Nanobody design against a TetR family regulator

The target is a Streptomyces TetR family transcriptional regulator C-terminal domain-containing protein.

Target sequence: MSVEDLVKATGVKPGSLYSAVNTAIENAAEDDEAAAVVRGHLARLERCMTHALENAARRGRVRASLDCSGSAKLLVATCQGLMVVGKADPDEKLLRAIVDNAFLALV

Starting nanobody, numbered sequentially: QVQLVESGGGVVQAGGSLRLSCAASGSDISDDIMAWYRQAPGNVRRLVAAIGGIGGFANYEDSVRGRFTISRDNAENTVSLQMNSLKPEDTAIYYCNVISWLHIFSPSEESWGQGTQVTVSS

Here is the predicted structure of the unmutated complex.
């Protein structure tokens, strides 16, 4: 599973996702405008992911009782974490383990 | 390219048990997330249970939780579904497959085996 796969699934470019995480880390407590921009990006990602999960549920690919909105929040947070972890330790086995466990929670 | 063959289906009375098997060839499935799906007439193919490669923990659709158990035997390159307390609504063709990230989010066509029929009579 790659960043490109997530981009294809969500329509969000990797640069935008990475920039949002960096902005949040570097400016969070000290700049209300930077925080608002980051919240906007995360909310947009969540909405896209919610729709993708709703489509997957209609197709029978995820658990029928899945809380799609809640799960989208988890997946957006996981995507941010993958960028941080991947930058620190570009180990494919580690990154795959993170993705697989996040996915297994949806089924 | 992995090839998956389902077996173990049959006709059983309500309350009975069956064990399905999914034999993989052409690739080692030890690290893959594997799942069982089922399709009743007129319905989409729906997830029943899934099992992770590393650590091997499993999740289940609510309607089968407590009655079905998914397991894997990596030495035999197989995944099984033990089905207990069967009900008429469990009647379907059962399929196994490898789950991937694209499987969930992309509407791409995927390869499926022939499946194995399970029929639960009253």
């Amino acid at each position: 599973m790659s960043v490109e796969d997530l981009v294809k699934a969500t329509g969000v470019k990797p640069g935008s996702l990475y920039s949002a995480v960096n902005t949040a880390i570097e400016n969070a407590a000290e700049d209300d405008e930077a925080a608002a921009v980051v919240r906007g990006h995360l909310a947009r990602l969540e909405r896209c992911m919610t729709h993708a999960l709703e489509n997957a549920a209609r197709r029978g690919r995820v658990r029928a009782s899945l809380d799609c909105s809640g799960s989208a929040k988890l997946l957006v947070a996981t995507c941010q974490g993958l960028m941080v972890v991947g930058k620190a330790d570009p180990d494919e086995k580690l990154l795959r383990a993170i993705v697989d466990n996040a996915f297994l929670a949806l089924v | 390219q992995v090839q998956l063959v389902e077996s173990g289906g049959g006709v059983v009375q309500a309350g009975g048990s069956l064990r399905l098997s999914c034999a993989a060839s052409g690739s080692d499935i030890s690290d893959d997330i594997m799942a069982w799906y089922r399709q009743a007439p007129g319905n989409v193919r729906r997830l029943v249970a899934a099992i992770g490669g590393i650590g091997g923990f499993a999740n289940y659709e609510d309607s089968v939780r407590g009655r079905f158990t998914i397991s894997r035997d990596n030495a035999e390159n197989t995944v099984s579904l033990q089905m207990n307390s069967l009900k008429p609504e469990d009647t379907a063709i059962y399929y196994c497959n490898v789950i991937s990230w694209l499987h969930i989010f992309s509407p791409s066509e995927e390869s499926w085996g022939q499946g194995t029929q399970v029929t639960v009579s009253s």

All structures here are computer models, and every binding outcome is a prediction drawn from them rather than a measurement.

Round 1. How is F57K+I99L+W101L predicted to change binding?

Result: It leaves binding about as is, so the starting sequence remains the working design. In CDR2, Phe57 lies against the target's Asn101 and Leu104, whereas lysine hydrogen-bonds to that asparagine. In CDR3, Leu99 grazes target Phe103 and Val107, and Leu101 meets Phe103 where tryptophan met Leu75. These exchanges may offset one another.

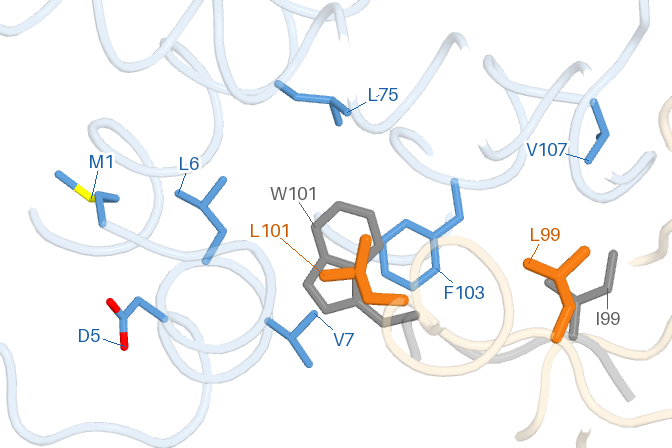
W101L and I99L near target Leu75, Phe103 and Val107, with old side chains gray, new ones orange and target residues blue. The close-ups each come from a single predicted structure, whose polar contacts are dashed; some don't hold up in repeat predictions, and the text doesn't count them.

Round 2. How does I33E+H103W+I104L affect the computed favourability of binding?

Result: It goes down, and the replacements are dropped. Ile33 in CDR1 rests on target Asp100 and Phe103. Glutamate loses the aromatic contact and brings a negative charge beside the aspartate, a plausible penalty. In CDR3, Trp103 and Leu104 both contact target Arg61. The loss cannot be assigned to any single replacement.

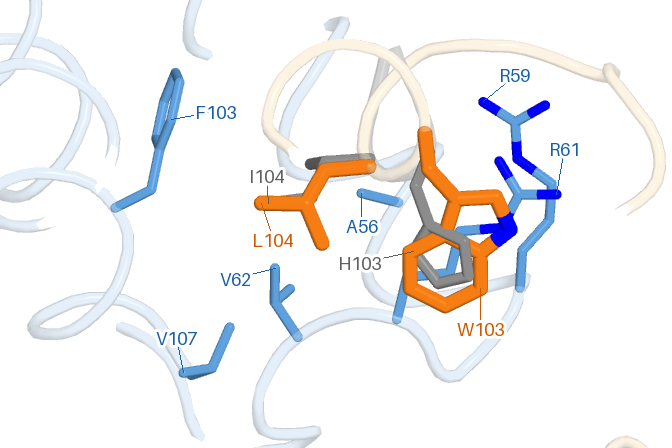
I104L and H103W near target Arg59, Arg61, Val62 and Phe103.

Round 3. How should the D31S variant rank against the working design in predicted binding?

Result: About level, so it is not adopted. Aspartate and serine at this CDR1 position both make a backbone hydrogen bond with target Arg96, which suggests that the negative charge is dispensable.

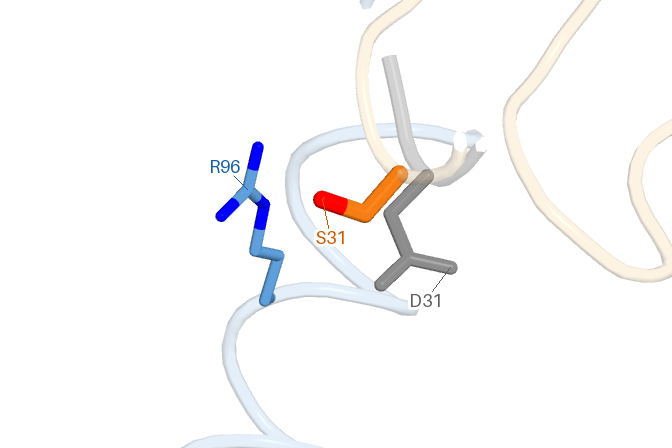
D31S beside target Arg96.

Round 4. Is modelled binding gained or reduced with I104L?

Result: Neither; it is about unchanged, and Ile104 stays. Leucine preserves the backbone hydrogen bond with target Arg59 and the contact with Phe103, and also reaches Ala56. This nonpolar site seems to accept either shape.

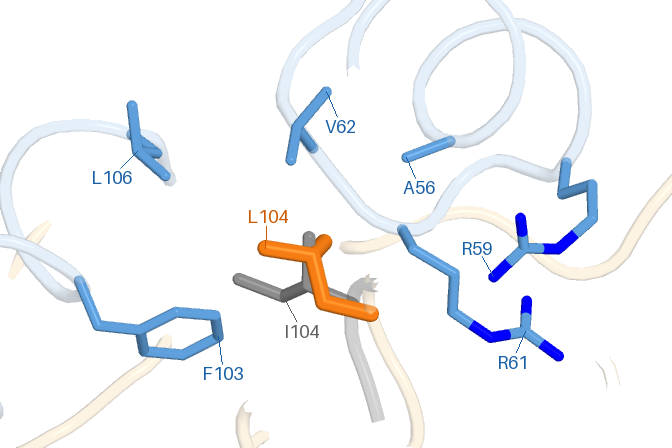
I104L among target Ala56, Arg59 and Phe103.

Round 5. Would W101L be expected to compromise the binder's hold on the target?

Result: Unlikely; the predicted hold stays about the same, and Trp101 is retained. Tryptophan touches target Leu75, while the smaller leucine settles on Phe103. One hydrophobic contact apparently substitutes for another.

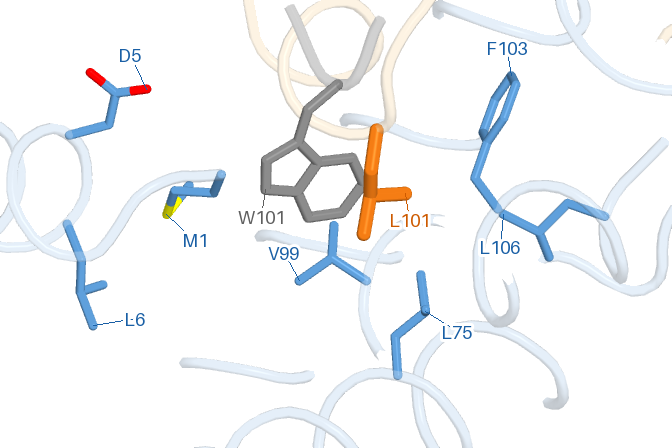
W101L near target Leu75 and Phe103.

Round 6. What is I104V predicted to do to binding?

Result: It leaves binding much as it is, and is not kept. Valine holds on to target Arg59 through a backbone hydrogen bond and touches Val62 as well as Phe103. The binder's Trp101 also picks up target Ala102 and Leu106. A slightly smaller aliphatic side chain appears sufficient here.

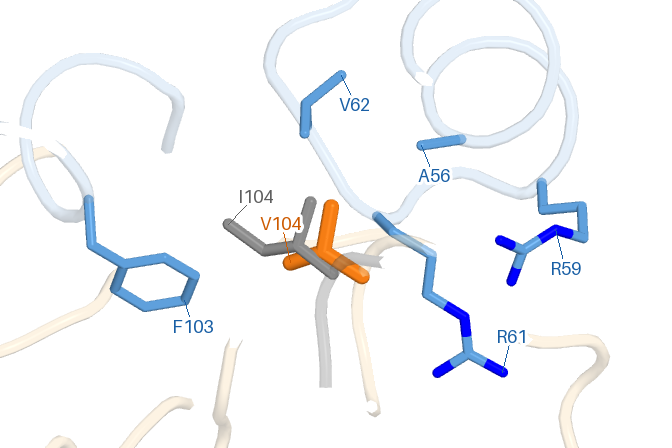
I104V among target Arg59, Val62 and Phe103.

Round 7. How does F57K affect the computed favourability of binding?

Result: It goes up, and Lys57 enters the working design. Phenylalanine lay against target Asn101 and Leu104, but lysine only brushes Leu104, and the binder's Ile33 loses target Phe103. These thinner contacts do not explain the gain, nor why the same replacement brought none with its partners in round 1.

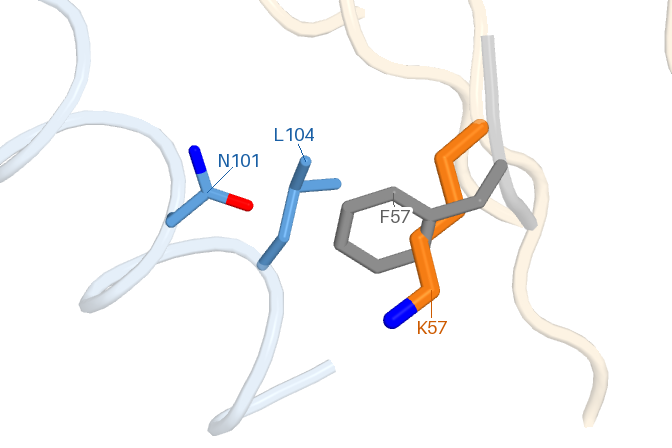
F57K beside target Asn101 and Leu104.

Round 8. Where should the I54E variant rank against the working design in predicted binding?

Result: Roughly level, so Ile54 stays. This CDR2 isoleucine touches target Ala97, whereas glutamate finds no lasting partner. The binder's Trp101 meanwhile gains target Met49. The small contact with Ala97 seems expendable.

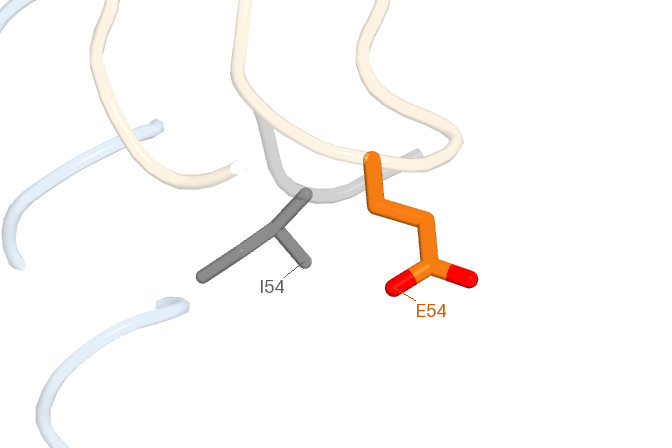
I54E, with the old binder laid onto the new pose and no target residue close enough to draw.

Round 9. Is modelled binding gained or reduced with H103W?

Result: Reduced, and His103 is retained. In the working design, histidine lies against target Arg61 and makes a backbone hydrogen bond with it. Tryptophan does both too, and the binder's Ser106 adds another such bond, so the contacts leave the loss unexplained. This replacement may also have contributed to the decline in round 2.

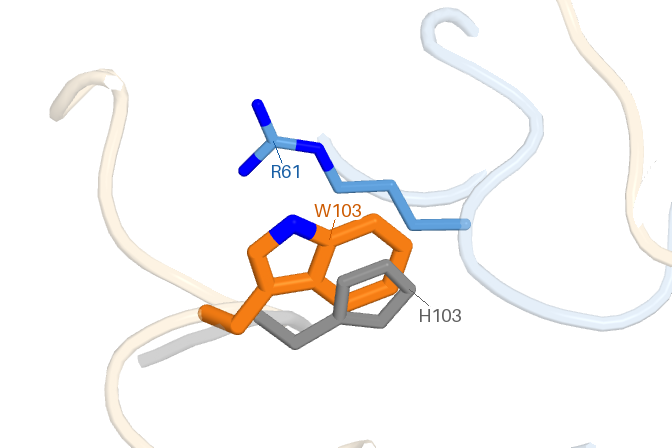
H103W beside target Arg61.

Round 10. Would M34I+I54E+I99N be expected to compromise the binder's hold?

Result: Unlikely; the predicted hold is about the same, and the set is not adopted. Binder position 34 has no stable target contact with either side chain, and Glu54 again gives up target Ala97. Asn99 touches target Phe103 where isoleucine touched Val107, hinting that this position need not be hydrophobic.

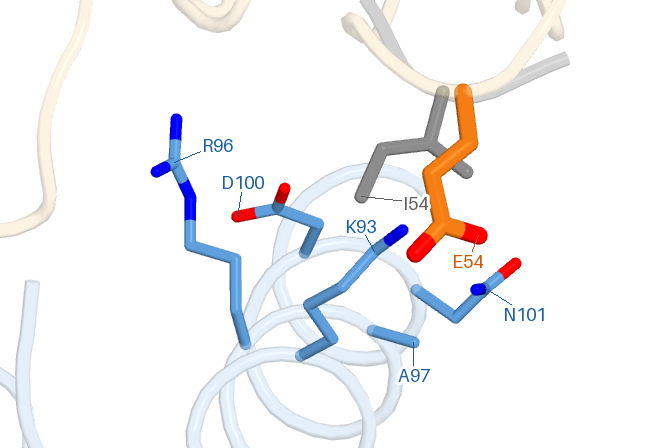
I54E near target Lys93, Arg96 and Ala97.

Round 11. How is G52L+N59F+W101E predicted to change binding?

Result: It erodes binding severely, and the set is discarded. The variant has no reliable modelled pose, so only the old contacts offer clues. Leucine adds bulk where Gly52 in CDR2 skims target Leu104. Phenylalanine cannot reproduce the side-chain hydrogen bond from Asn59, also in CDR2, to that leucine's backbone. Glutamate puts a charge where Trp101 rested on the target's nonpolar Leu6 and Phe103. Any of these could be responsible.

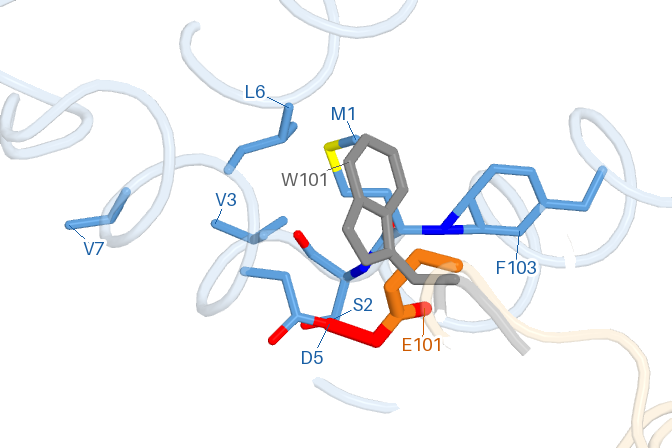
W101E near target Leu6 and Phe103.

Round 12. How does I104M+F105N+S106T affect the computed favourability of binding?

Result: It goes down, and this CDR3 stretch stays as it was. Met104 keeps target Phe103, but the backbone hydrogen bonds from binder positions 104 and 106 to target Arg59 disappear. Phe105 covered target Met49, Ala52 and Leu53, whereas the small, polar asparagine only grazes Met1 and Ala52. Losing that hydrophobic cover is a plausible cause, though it is not tested alone.

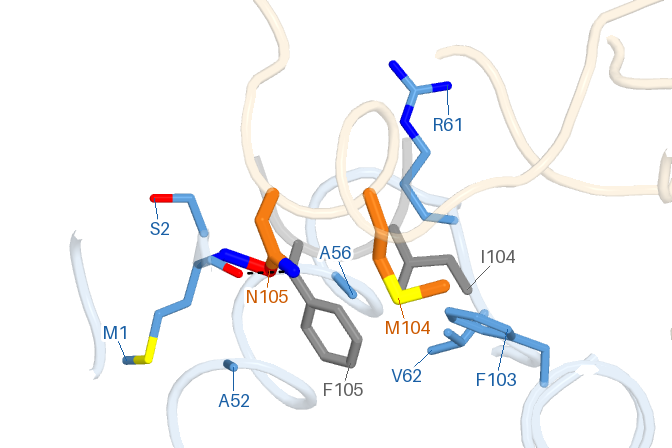
I104M and F105N near target Met1, Ala52 and Phe103.

Round 13. How should the E109L variant rank against the working design in predicted binding?

Result: Above it, and Leu109 is carried forward. Neither side chain at this CDR3 position makes lasting contact with the target, so the effect is presumably indirect, perhaps through loop shape. Binder residues Arg45, Ile99 and Trp101 gain, respectively, a backbone hydrogen bond with target Arg61 and contacts with Phe103 and Leu75. Phe105 lets go of target Leu53.

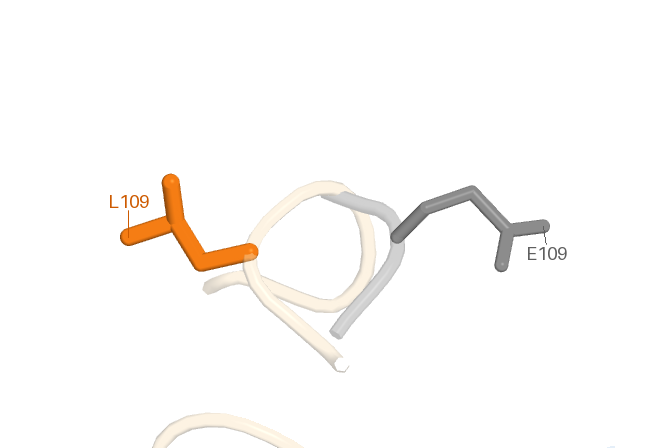
E109L, with the old binder laid onto the new pose and no target residue within drawing range.

Round 14. Is modelled binding gained or reduced with D31S+I33L+I99N?

Result: Gained, by a large margin, and all three join the working design. Leu33 keeps isoleucine's contacts with target Asp100 and Leu104 and adds Phe103. Ser31 loses the backbone hydrogen bond with target Arg96, and Asn99 withdraws from Phe103 and Val107. Elsewhere in the binder, framework Leu47 gains target Arg61 and Phe103, and Gly53 forms a backbone hydrogen bond with Asp100. Better seating around the target's Phe103 is a reasonable inference, but the credit belongs to the set.

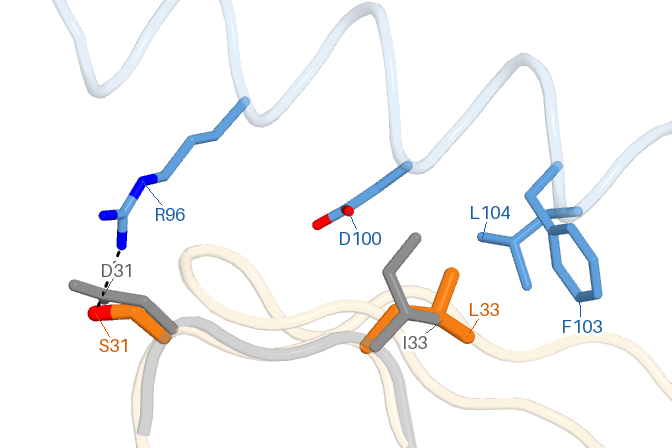
I33L and D31S near target Arg96, Asp100, Phe103 and Leu104, with the old binder laid onto the new pose.

Round 15. Would D32E be expected to compromise the binder's hold?

Result: Unlikely; the predicted hold changes little, and Asp32 stays. This CDR1 aspartate formed a salt bridge with target Arg96 in the starting design but now has no regular partner. The longer glutamate only just reaches the arginine, apparently too lightly to matter.

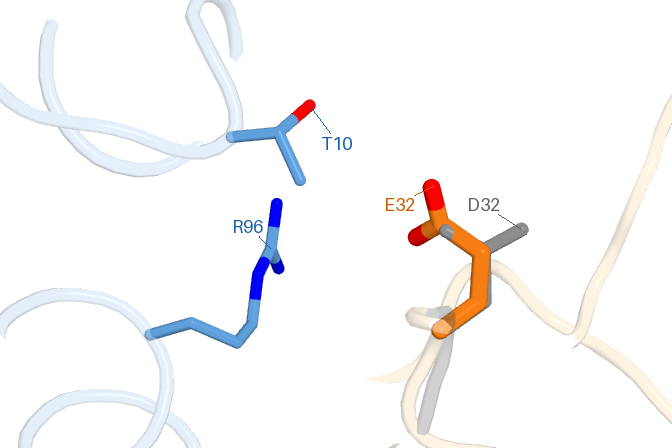
D32E near target Thr10 and Arg96.

Round 16. What is D32E+I54E+G55T predicted to do to binding?

Result: It leaves binding about as is, and the set is not kept. Glu32 forms a salt bridge with target Arg96. Glu54 adds Arg96 and Ala97 to isoleucine's contact with target Lys93, along with a backbone hydrogen bond to Asp100. Thr55 touches Ala97, while the binder's Leu33 loses target Leu104. The new polar interactions may do little more than repay the cost of displacing water.

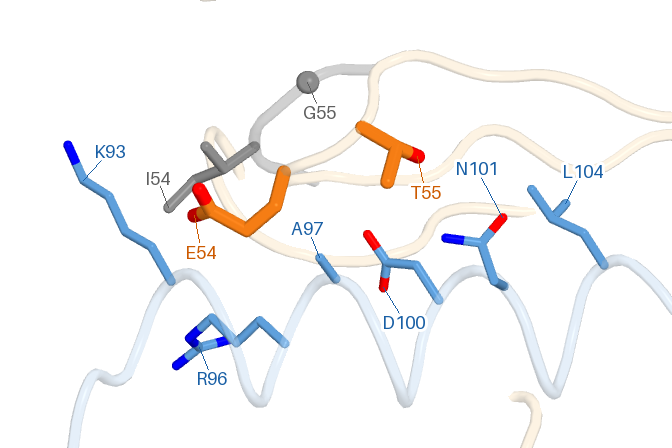
I54E and G55T near target Lys93, Arg96, Ala97 and Asp100.

Round 17. How does K57E+I104L+S106G affect the computed favourability of binding?

Result: It goes down, and the replacements are dropped. The pose shifts, and binder position 104 leaves a pocket formed by target Ala52, Leu53, Ala56, Val62 and Phe103 to brush only Met1 and Ser2. Glu57, like lysine, skims target Asn101 and Leu104, and Gly106 grazes Ser2 where serine grazed Ala9. Since I104L alone was tolerated earlier, the charge reversal or the more flexible glycine may be involved.

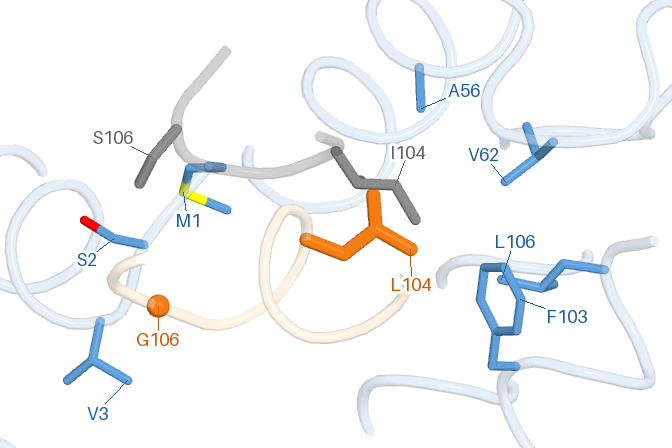
I104L and S106G near target Met1, Ser2, Val62 and Phe103.

Round 18. Where should the A50V variant rank against the working design in predicted binding?

Result: Below it, so Ala50 stays. This CDR2 alanine lightly touches target Phe103, Leu104 and Val107, and valine contacts all three more fully. However, the binder's Leu47 and Ser100 lose target Phe103, and Leu33 loses Leu104. The larger side chain probably props its neighbours away from the surface.

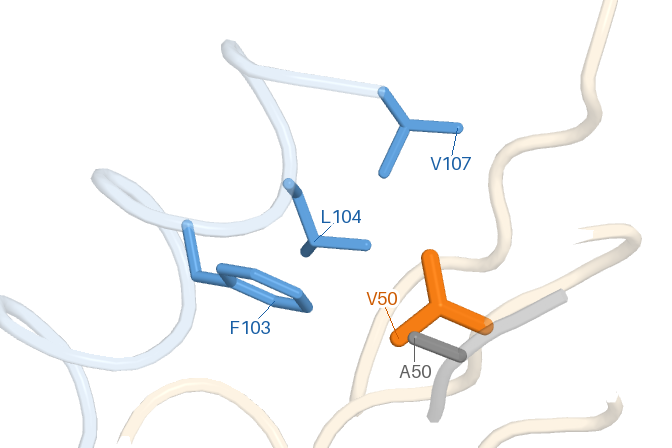
A50V against target Phe103, Leu104 and Val107.

The best design overall comes from round 14 and carries D31S+I33L+F57K+I99N+E109L. It is predicted to bind far better than the start, and its interface is modelled with confidence.

Final sequence: QVQLVESGGGVVQAGGSLRLSCAASGSDISSDLMAWYRQAPGNVRRLVAAIGGIGGKANYEDSVRGRFTISRDNAENTVSLQMNSLKPEDTAIYYCNVNSWLHIFSPSLESWGQGTQVTVSS

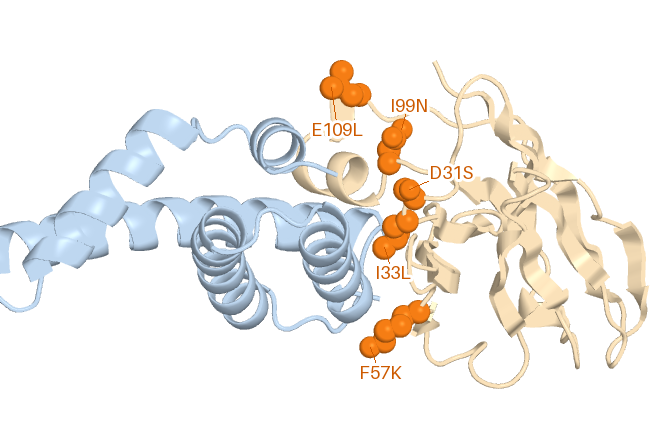
The whole final complex, with the target pale blue, the binder pale orange and side chains that differ from the start shown as orange spheres.

The predictions favor a binder that fits closely around the target's hydrophobic Phe103, Leu104 and Val107. Leu33 and Leu47 supply nonpolar contact, Ala50 leaves them room, and Asn59 hydrogen-bonds to the backbone of target Leu104. CDR3 adds hydrophobic side chains: tryptophan or leucine at 101, isoleucine, leucine or valine at 104, and phenylalanine at 105, over target Met49 and Ala52.

Along the target's stretch from Arg59 to Arg61, the favored design makes backbone hydrogen bonds through Arg45, Leu47 and His103, and salt bridges through Glu110. Lys57 and Leu109 each improve predicted binding despite little or no direct contact, while extra acidic contacts near target Arg96 bring no clear benefit.

The predictions most clearly disfavor valine at binder position 50 and tryptophan at 103. With less certainty, because these appear only in combinations, they also argue against negative charge at 33, 57 or 101, bulky side chains at 52 or 59, a small polar residue at 105, and replacing Ser106.